# Binder design review: a YdhG-like domain-containing protein from Devosia

Target sequence: MKQPVATVLASHSKEMQSQLQDLRRTILAVASETDGVGTLEETLKWGQVSYLTTETGSGTTVRIDQDKKSGKAALYVSCKSNLLERYRALYPDSFAYEGDRAVIIGEQHDEAALRHVIAMALTYHLDKKKAR

Starting binder, a 90-residue minibinder: SELRKAIRIMRKLIKALKEIKKKGYTQKKIDKVGAGFYQVFFNFPELNTKETKKRMAKVKKAVFGANFKKANKLLLEFAKFVLKKLKALQ

The site centres on Trp46, in a loop of the target. Binder residues Ile30, Asp31 and Tyr38 (helix 2), Met56, Val59, Lys60, Val63 and Phe64 (helix 3), and Leu75 (helix 4) surround it. Asp31 hydrogen-bonds to this tryptophan, and Tyr38 and Lys60 to its backbone.

All structures and binding outcomes here are predictions from a modelled interface, not measurements. Each variant is compared with the template, the best design so far, and mutations are always in the binder.

## 1. Leu75→Met

Leu75, in helix 4, rests against the target's Trp46. With methionine, computed binding goes down. The model finds no reliable pose, so the branched leucine may support the ring better than a flexible chain.

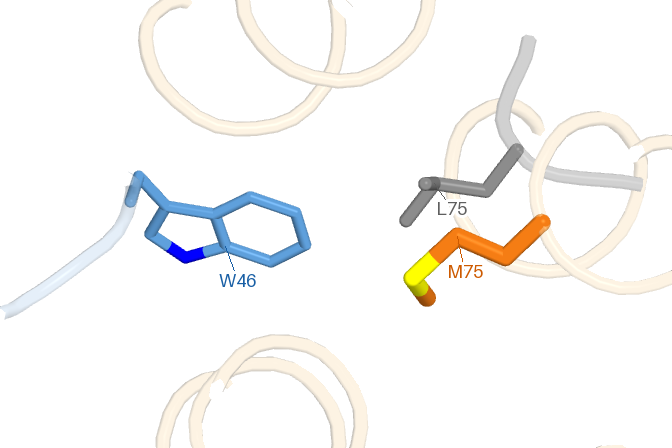
Leu75→Met beside Trp46, with the old side chain gray, the new one orange and target residues blue. Throughout, dashed lines are the polar contacts of just the one model drawn; only those that persist from model to model count as bonds in the text.

## 2. Asp31→Ile

Asp31, in helix 2, hydrogen-bonds to the target's Trp46. Isoleucine is predicted to weaken binding. The complex becomes uncertain, plausibly because a hydrocarbon side chain cannot make that bond.

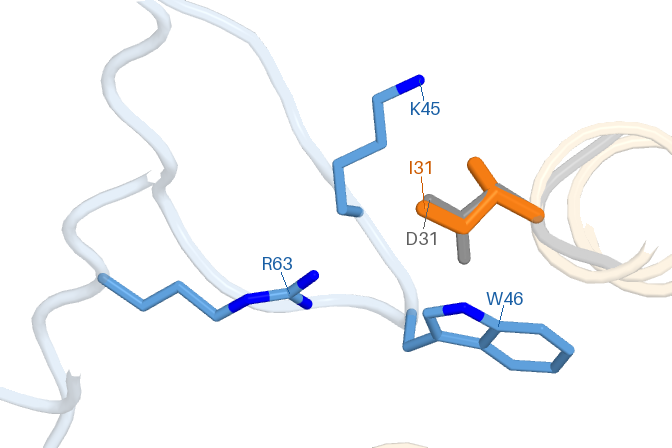
Asp31→Ile laid onto the template's pose, near the target's Lys45, Trp46 and Arg63.

## 3. Gln27→Ile

Gln27, in helix 2, only grazes the target's Arg63. The isoleucine variant is less likely to bind, by the model. No dependable pose emerges; a polar side chain may be preferable beside this charged residue.

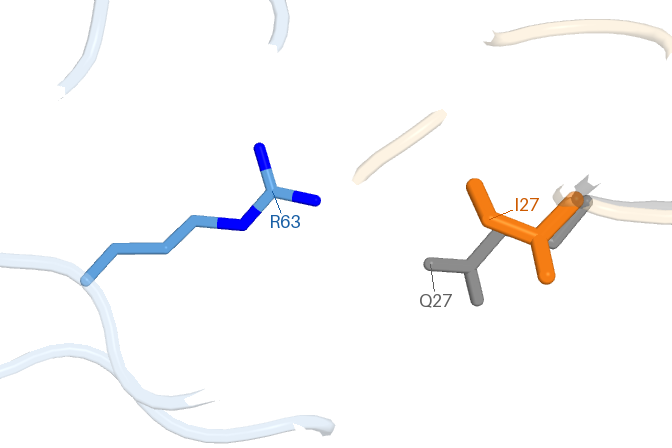
Gln27→Ile laid onto the template's pose, near the target's Arg63.

## 4. Asp31→Glu

This mutation lengthens the acid that hydrogen-bonds to the target's Trp46. Computed binding stays about level, and the template is retained. The binder sits differently, however, with Glu31 forming a salt bridge to the target's Arg86. The tie therefore does not show that the two acids are interchangeable.

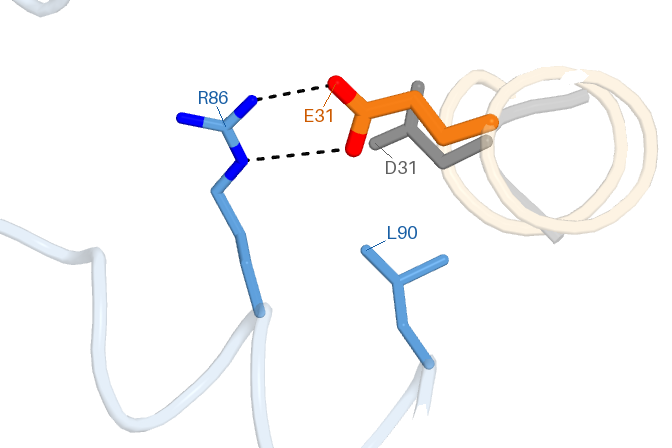
Asp31→Glu with the old binder laid onto the new pose, near the target's Arg86 and Leu90.

## 5. Val63→Tyr

The binder's Val63, in helix 3, packs against the target's Trp46. Tyrosine is predicted to weaken binding. The model cannot place this variant with confidence, perhaps because the larger ring crowds the tryptophan.

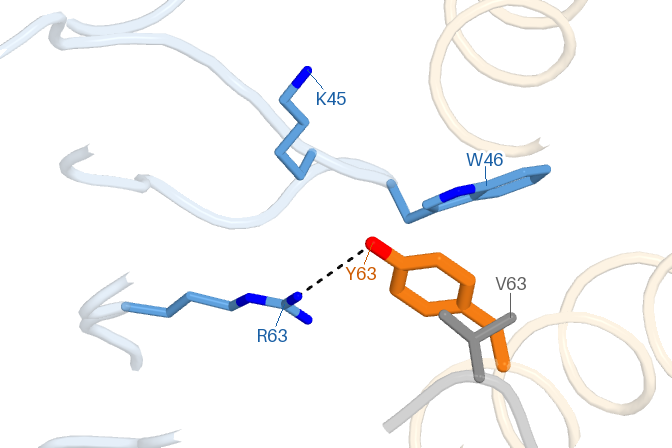
Val63→Tyr near the target's Lys45, Trp46 and Arg63.

## 6. Phe64→Asp

Phe64, in helix 3, touches the target's Trp46, Gln48, Arg63 and Arg101. With aspartate, computed binding goes down and the pose is unresolved. An acid might seem suited to two arginines, but it probably cannot replace the ring's broad packing surface.

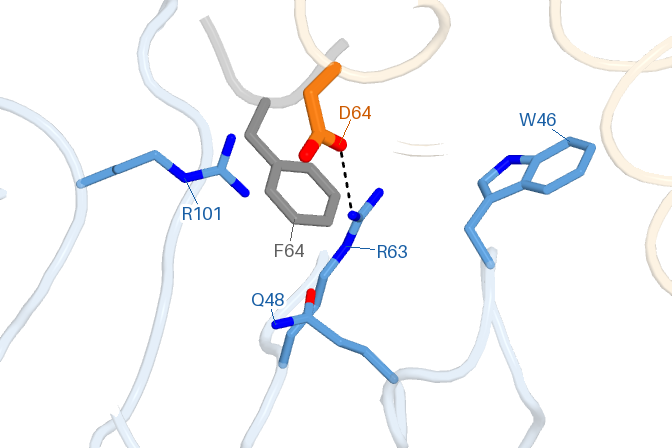
Phe64→Asp among the target's Trp46, Gln48, Arg63 and Arg101.

## 7. Lys61→Arg

The binder's Lys61, in helix 3, has no consistent target contact. Arginine keeps its charge, and the variant is less likely to bind, by the model. No reliable pose is found, and the contacts do not explain why.

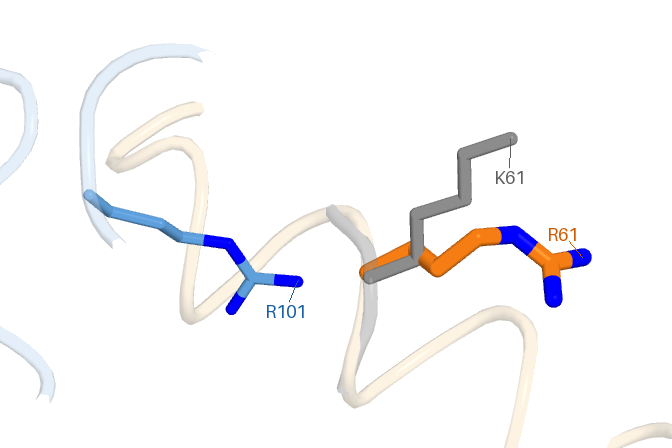
Lys61→Arg near the target's Arg101.

## 8. Met56→Ala

Met56, in helix 3, lies against the target's Trp46. Shortening it to alanine is predicted to weaken binding. The docking becomes uncertain, likely because part of the pocket wall is gone.

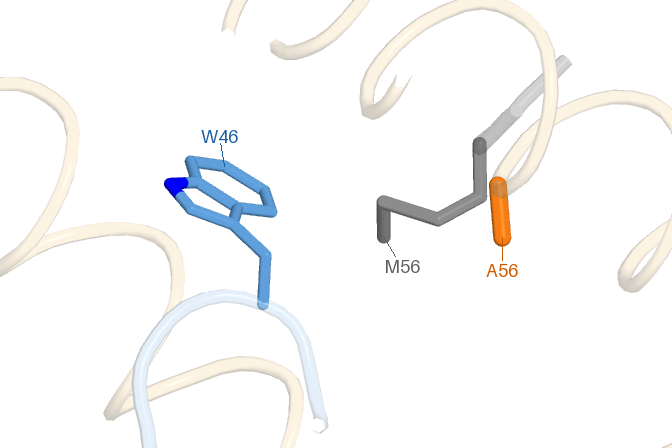
Met56→Ala beside the target's Trp46.

## 9. Asp31→Met

Methionine replaces the aspartate that hydrogen-bonds to the target's Trp46. Computed binding goes down. As with isoleucine, no firm pose emerges, suggesting that the missing polar group matters more than the replacement's shape.

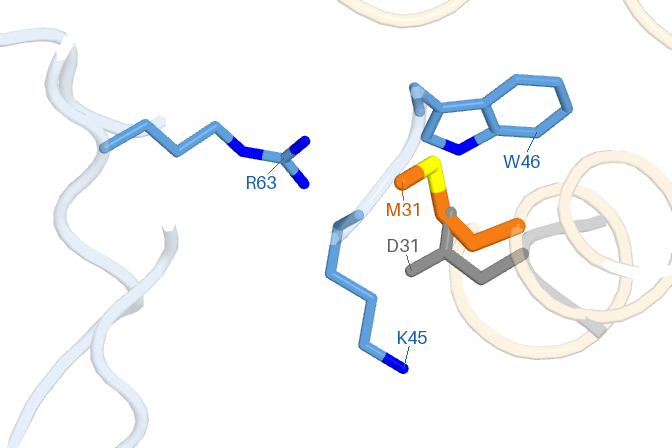
Asp31→Met laid onto the template's pose, near the target's Lys45, Trp46 and Arg63.

## 10. Gln27→Leu

Leucine takes the place of the glutamine that brushes the target's Arg63. By the model, this variant is less likely to bind. It too lacks a trustworthy pose, hinting that this lightly engaged position disfavors hydrophobic residues.

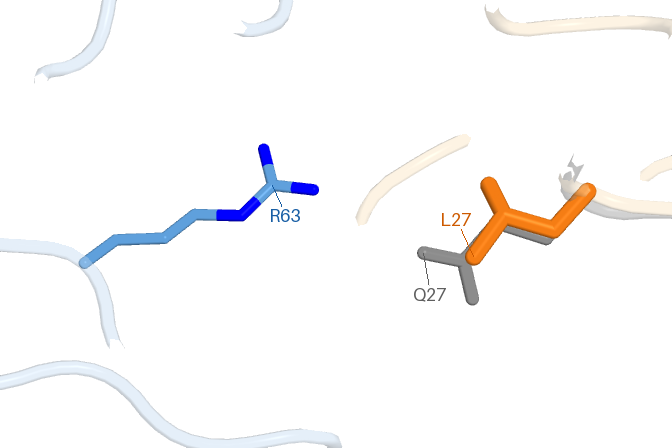
Gln27→Leu near the target's Arg63.

## 11. Ala66→Leu

Ala66, in a binder loop, touches the target's Lys80. Leucine leaves computed binding essentially unchanged, so the template stays. It reaches the target's Cys79 as well as Lys80, but extra nonpolar contact apparently adds little here.

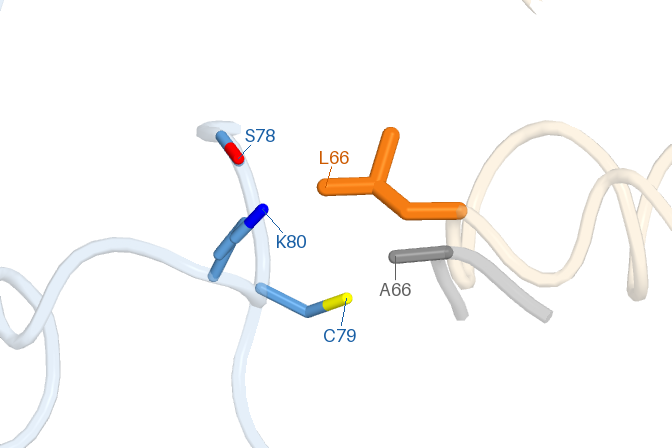
Ala66→Leu beside the target's Ser78, Cys79 and Lys80.

## 12. Ala35→Asp

Ala35, in helix 2, makes no lasting contact with the target. With aspartate, computed binding goes up sharply, and this variant becomes the template. Asp35 forms a salt bridge with the target's Lys45. That charge pair, right next to Trp46, probably helps secure helix 2 on the site.

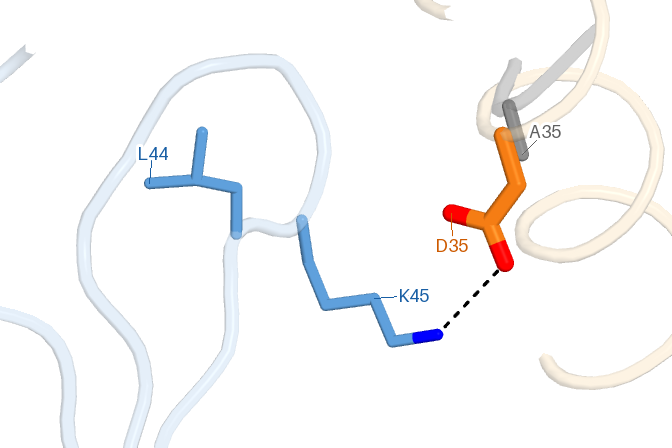
Ala35→Asp near the target's Leu44 and Lys45.

## 13. Asp31→Glu

Glutamate again replaces the aspartate bonded to the target's Trp46, now with Asp35 present. It is predicted to weaken binding greatly. Glu31 pairs with the target's Arg63 instead. In both trials the longer acid finds an arginine, suggesting that aspartate's short reach better suits the tryptophan. The same mutation can fare differently on different templates.

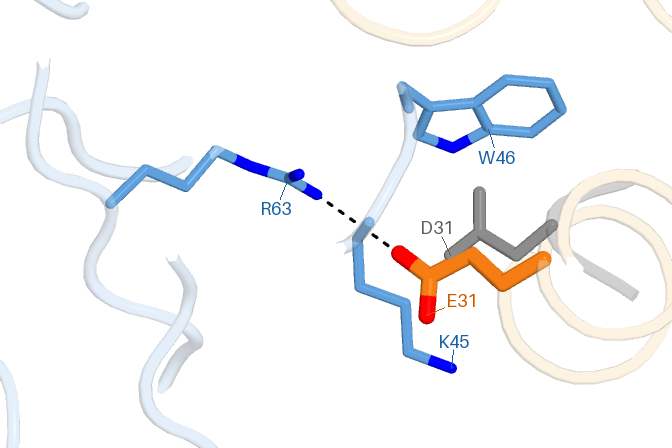
Asp31→Glu near the target's Lys45, Trp46 and Arg63.

## 14. Lys85→Ile

Lys85, in helix 4, has no regular contact with the target. Isoleucine is predicted to strengthen binding and is carried forward. It makes no steady contact either, so the interface offers no explanation; an effect on the binder's own fold is possible.

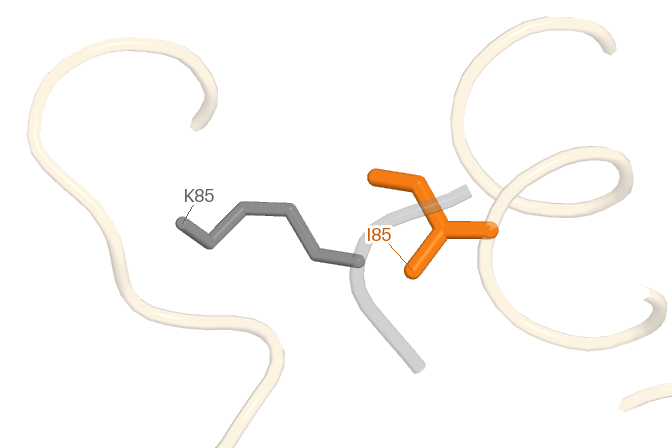
Lys85→Ile, with no target residue close enough to be drawn.

## 15. Ala66→Glu

The loop alanine that touches the target's Lys80 becomes glutamate. This variant is more likely to bind, by the model, and is the new template. Glu66 packs along the target's Ser78, Cys79 and Lys80, hydrogen-bonding to Ser78 and the Cys79 backbone. Since leucine gave no gain on an earlier template, these polar bonds probably matter more than added bulk.

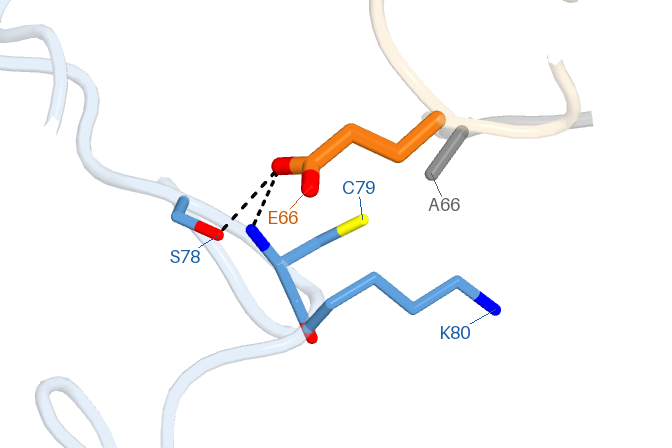
Ala66→Glu beside the target's Ser78, Cys79 and Lys80.

## 16. Gln27→Ile

In the current template, Gln27 hydrogen-bonds to the target's Thr61. With isoleucine, computed binding goes down steeply. The pose is again uncertain. Losing the bond may contribute, though isoleucine also fared poorly before that bond appeared.

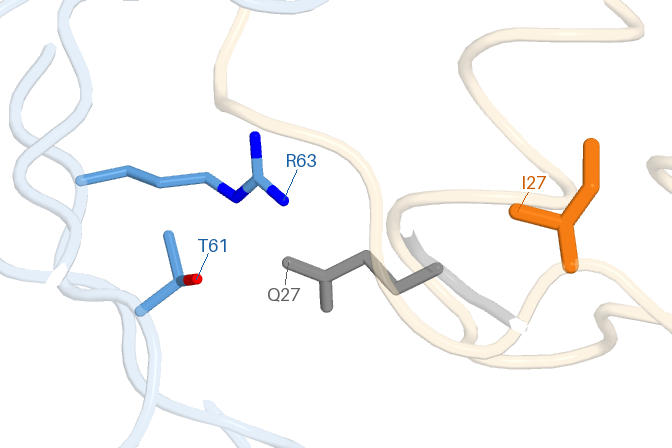
Gln27→Ile laid onto the template's pose, near the target's Thr61 and Arg63.

## 17. Asp35→Arg

This mutation reverses the charge of the residue paired with the target's Lys45. The variant is far less likely to bind, by the model. Arg35 brings a positive charge close to the lysine, and the binder's Gln27 loses its bond to the target's Thr61. Repulsion probably shifts helix 2, which supports a charge-based explanation for the gain from Asp35.

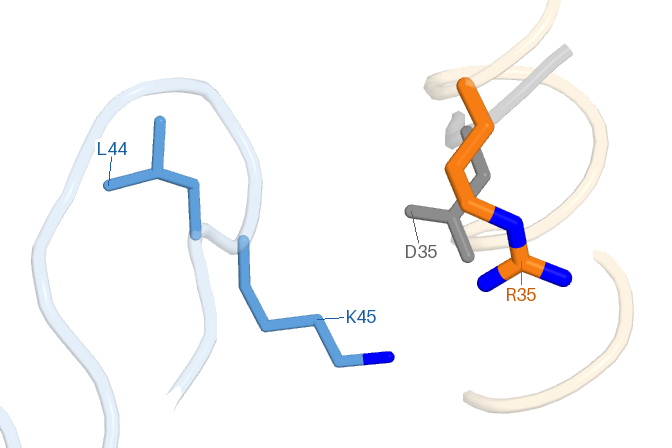
Asp35→Arg near the target's Leu44 and Lys45.

## 18. Phe64→Met

Methionine replaces the ring that spans the target's Trp46, Gln48, Arg63 and Arg101. It is predicted to weaken binding. Met64 keeps the tryptophan and arginine contacts but misses Gln48. Hydrophobicity alone seems insufficient where a flat aromatic face can cover more of the surface.

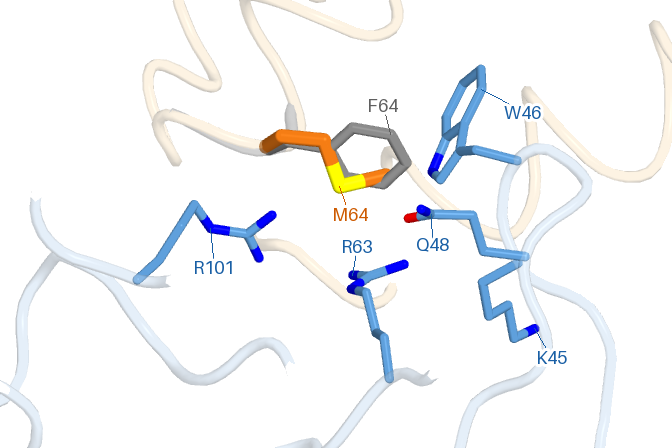
Phe64→Met among the target's Lys45, Trp46, Gln48, Arg63 and Arg101.

## 19. Gln27→His

Histidine replaces the glutamine that hydrogen-bonds to the target's Thr61. Computed binding goes down. His27 only skims the target's Arg63, and the binder's Glu66 stops packing against the target's Ser78. Polarity is apparently not enough, and glutamine's reach and flexibility may also matter.

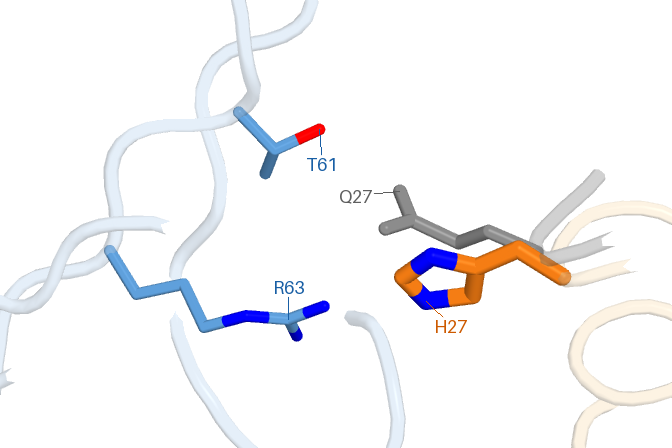
Gln27→His near the target's Thr61 and Arg63.

## The final design

The best design is the variant from trial 15, carrying Ala35→Asp, Lys85→Ile and Ala66→Glu. Its computed binding is far stronger than the starting binder's, and its interface is modelled with confidence.

Final sequence: SELRKAIRIMRKLIKALKEIKKKGYTQKKIDKVGDGFYQVFFNFPELNTKETKKRMAKVKKAVFGENFKKANKLLLEFAKFVLKILKALQ

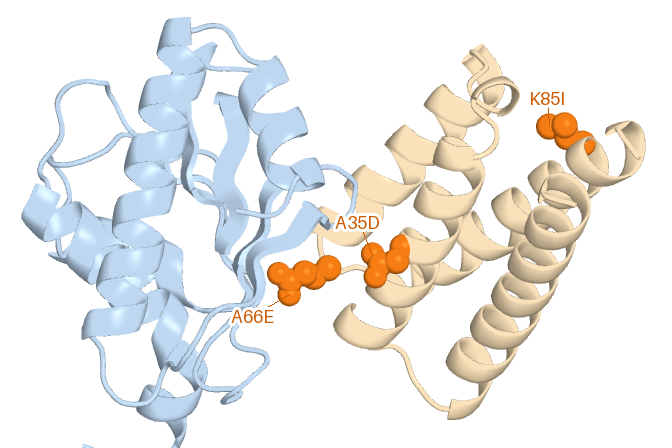
The whole final complex, with the target pale blue, the binder pale orange and side chains that differ from the start as orange spheres.

## What this target wants

The predictions favor a close-fitting pocket around the target's Trp46. On the binder, that means keeping Met56, Val63 and Leu75, the aromatic Phe64, and the short acid Asp31. Ile30, Tyr38, Val59 and Lys60 also line the pocket, but were not varied.

Around the pocket, the model favors matched polar partners: binder Asp35 for the target's Lys45, Glu66 for the target's Ser78 and Cys79 backbone, and Gln27 for the target's Thr61. Isoleucine at binder position 85 and lysine rather than arginine at 61 are also preferred, for reasons the contacts do not reveal.

The predictions argue against a positive charge at binder position 35, hydrophobic residues at 27 or 31, histidine at 27, and a longer acid at 31. They also disfavor shrinking Met56, enlarging Val63, loosening Leu75 to methionine, or giving up the ring at 64.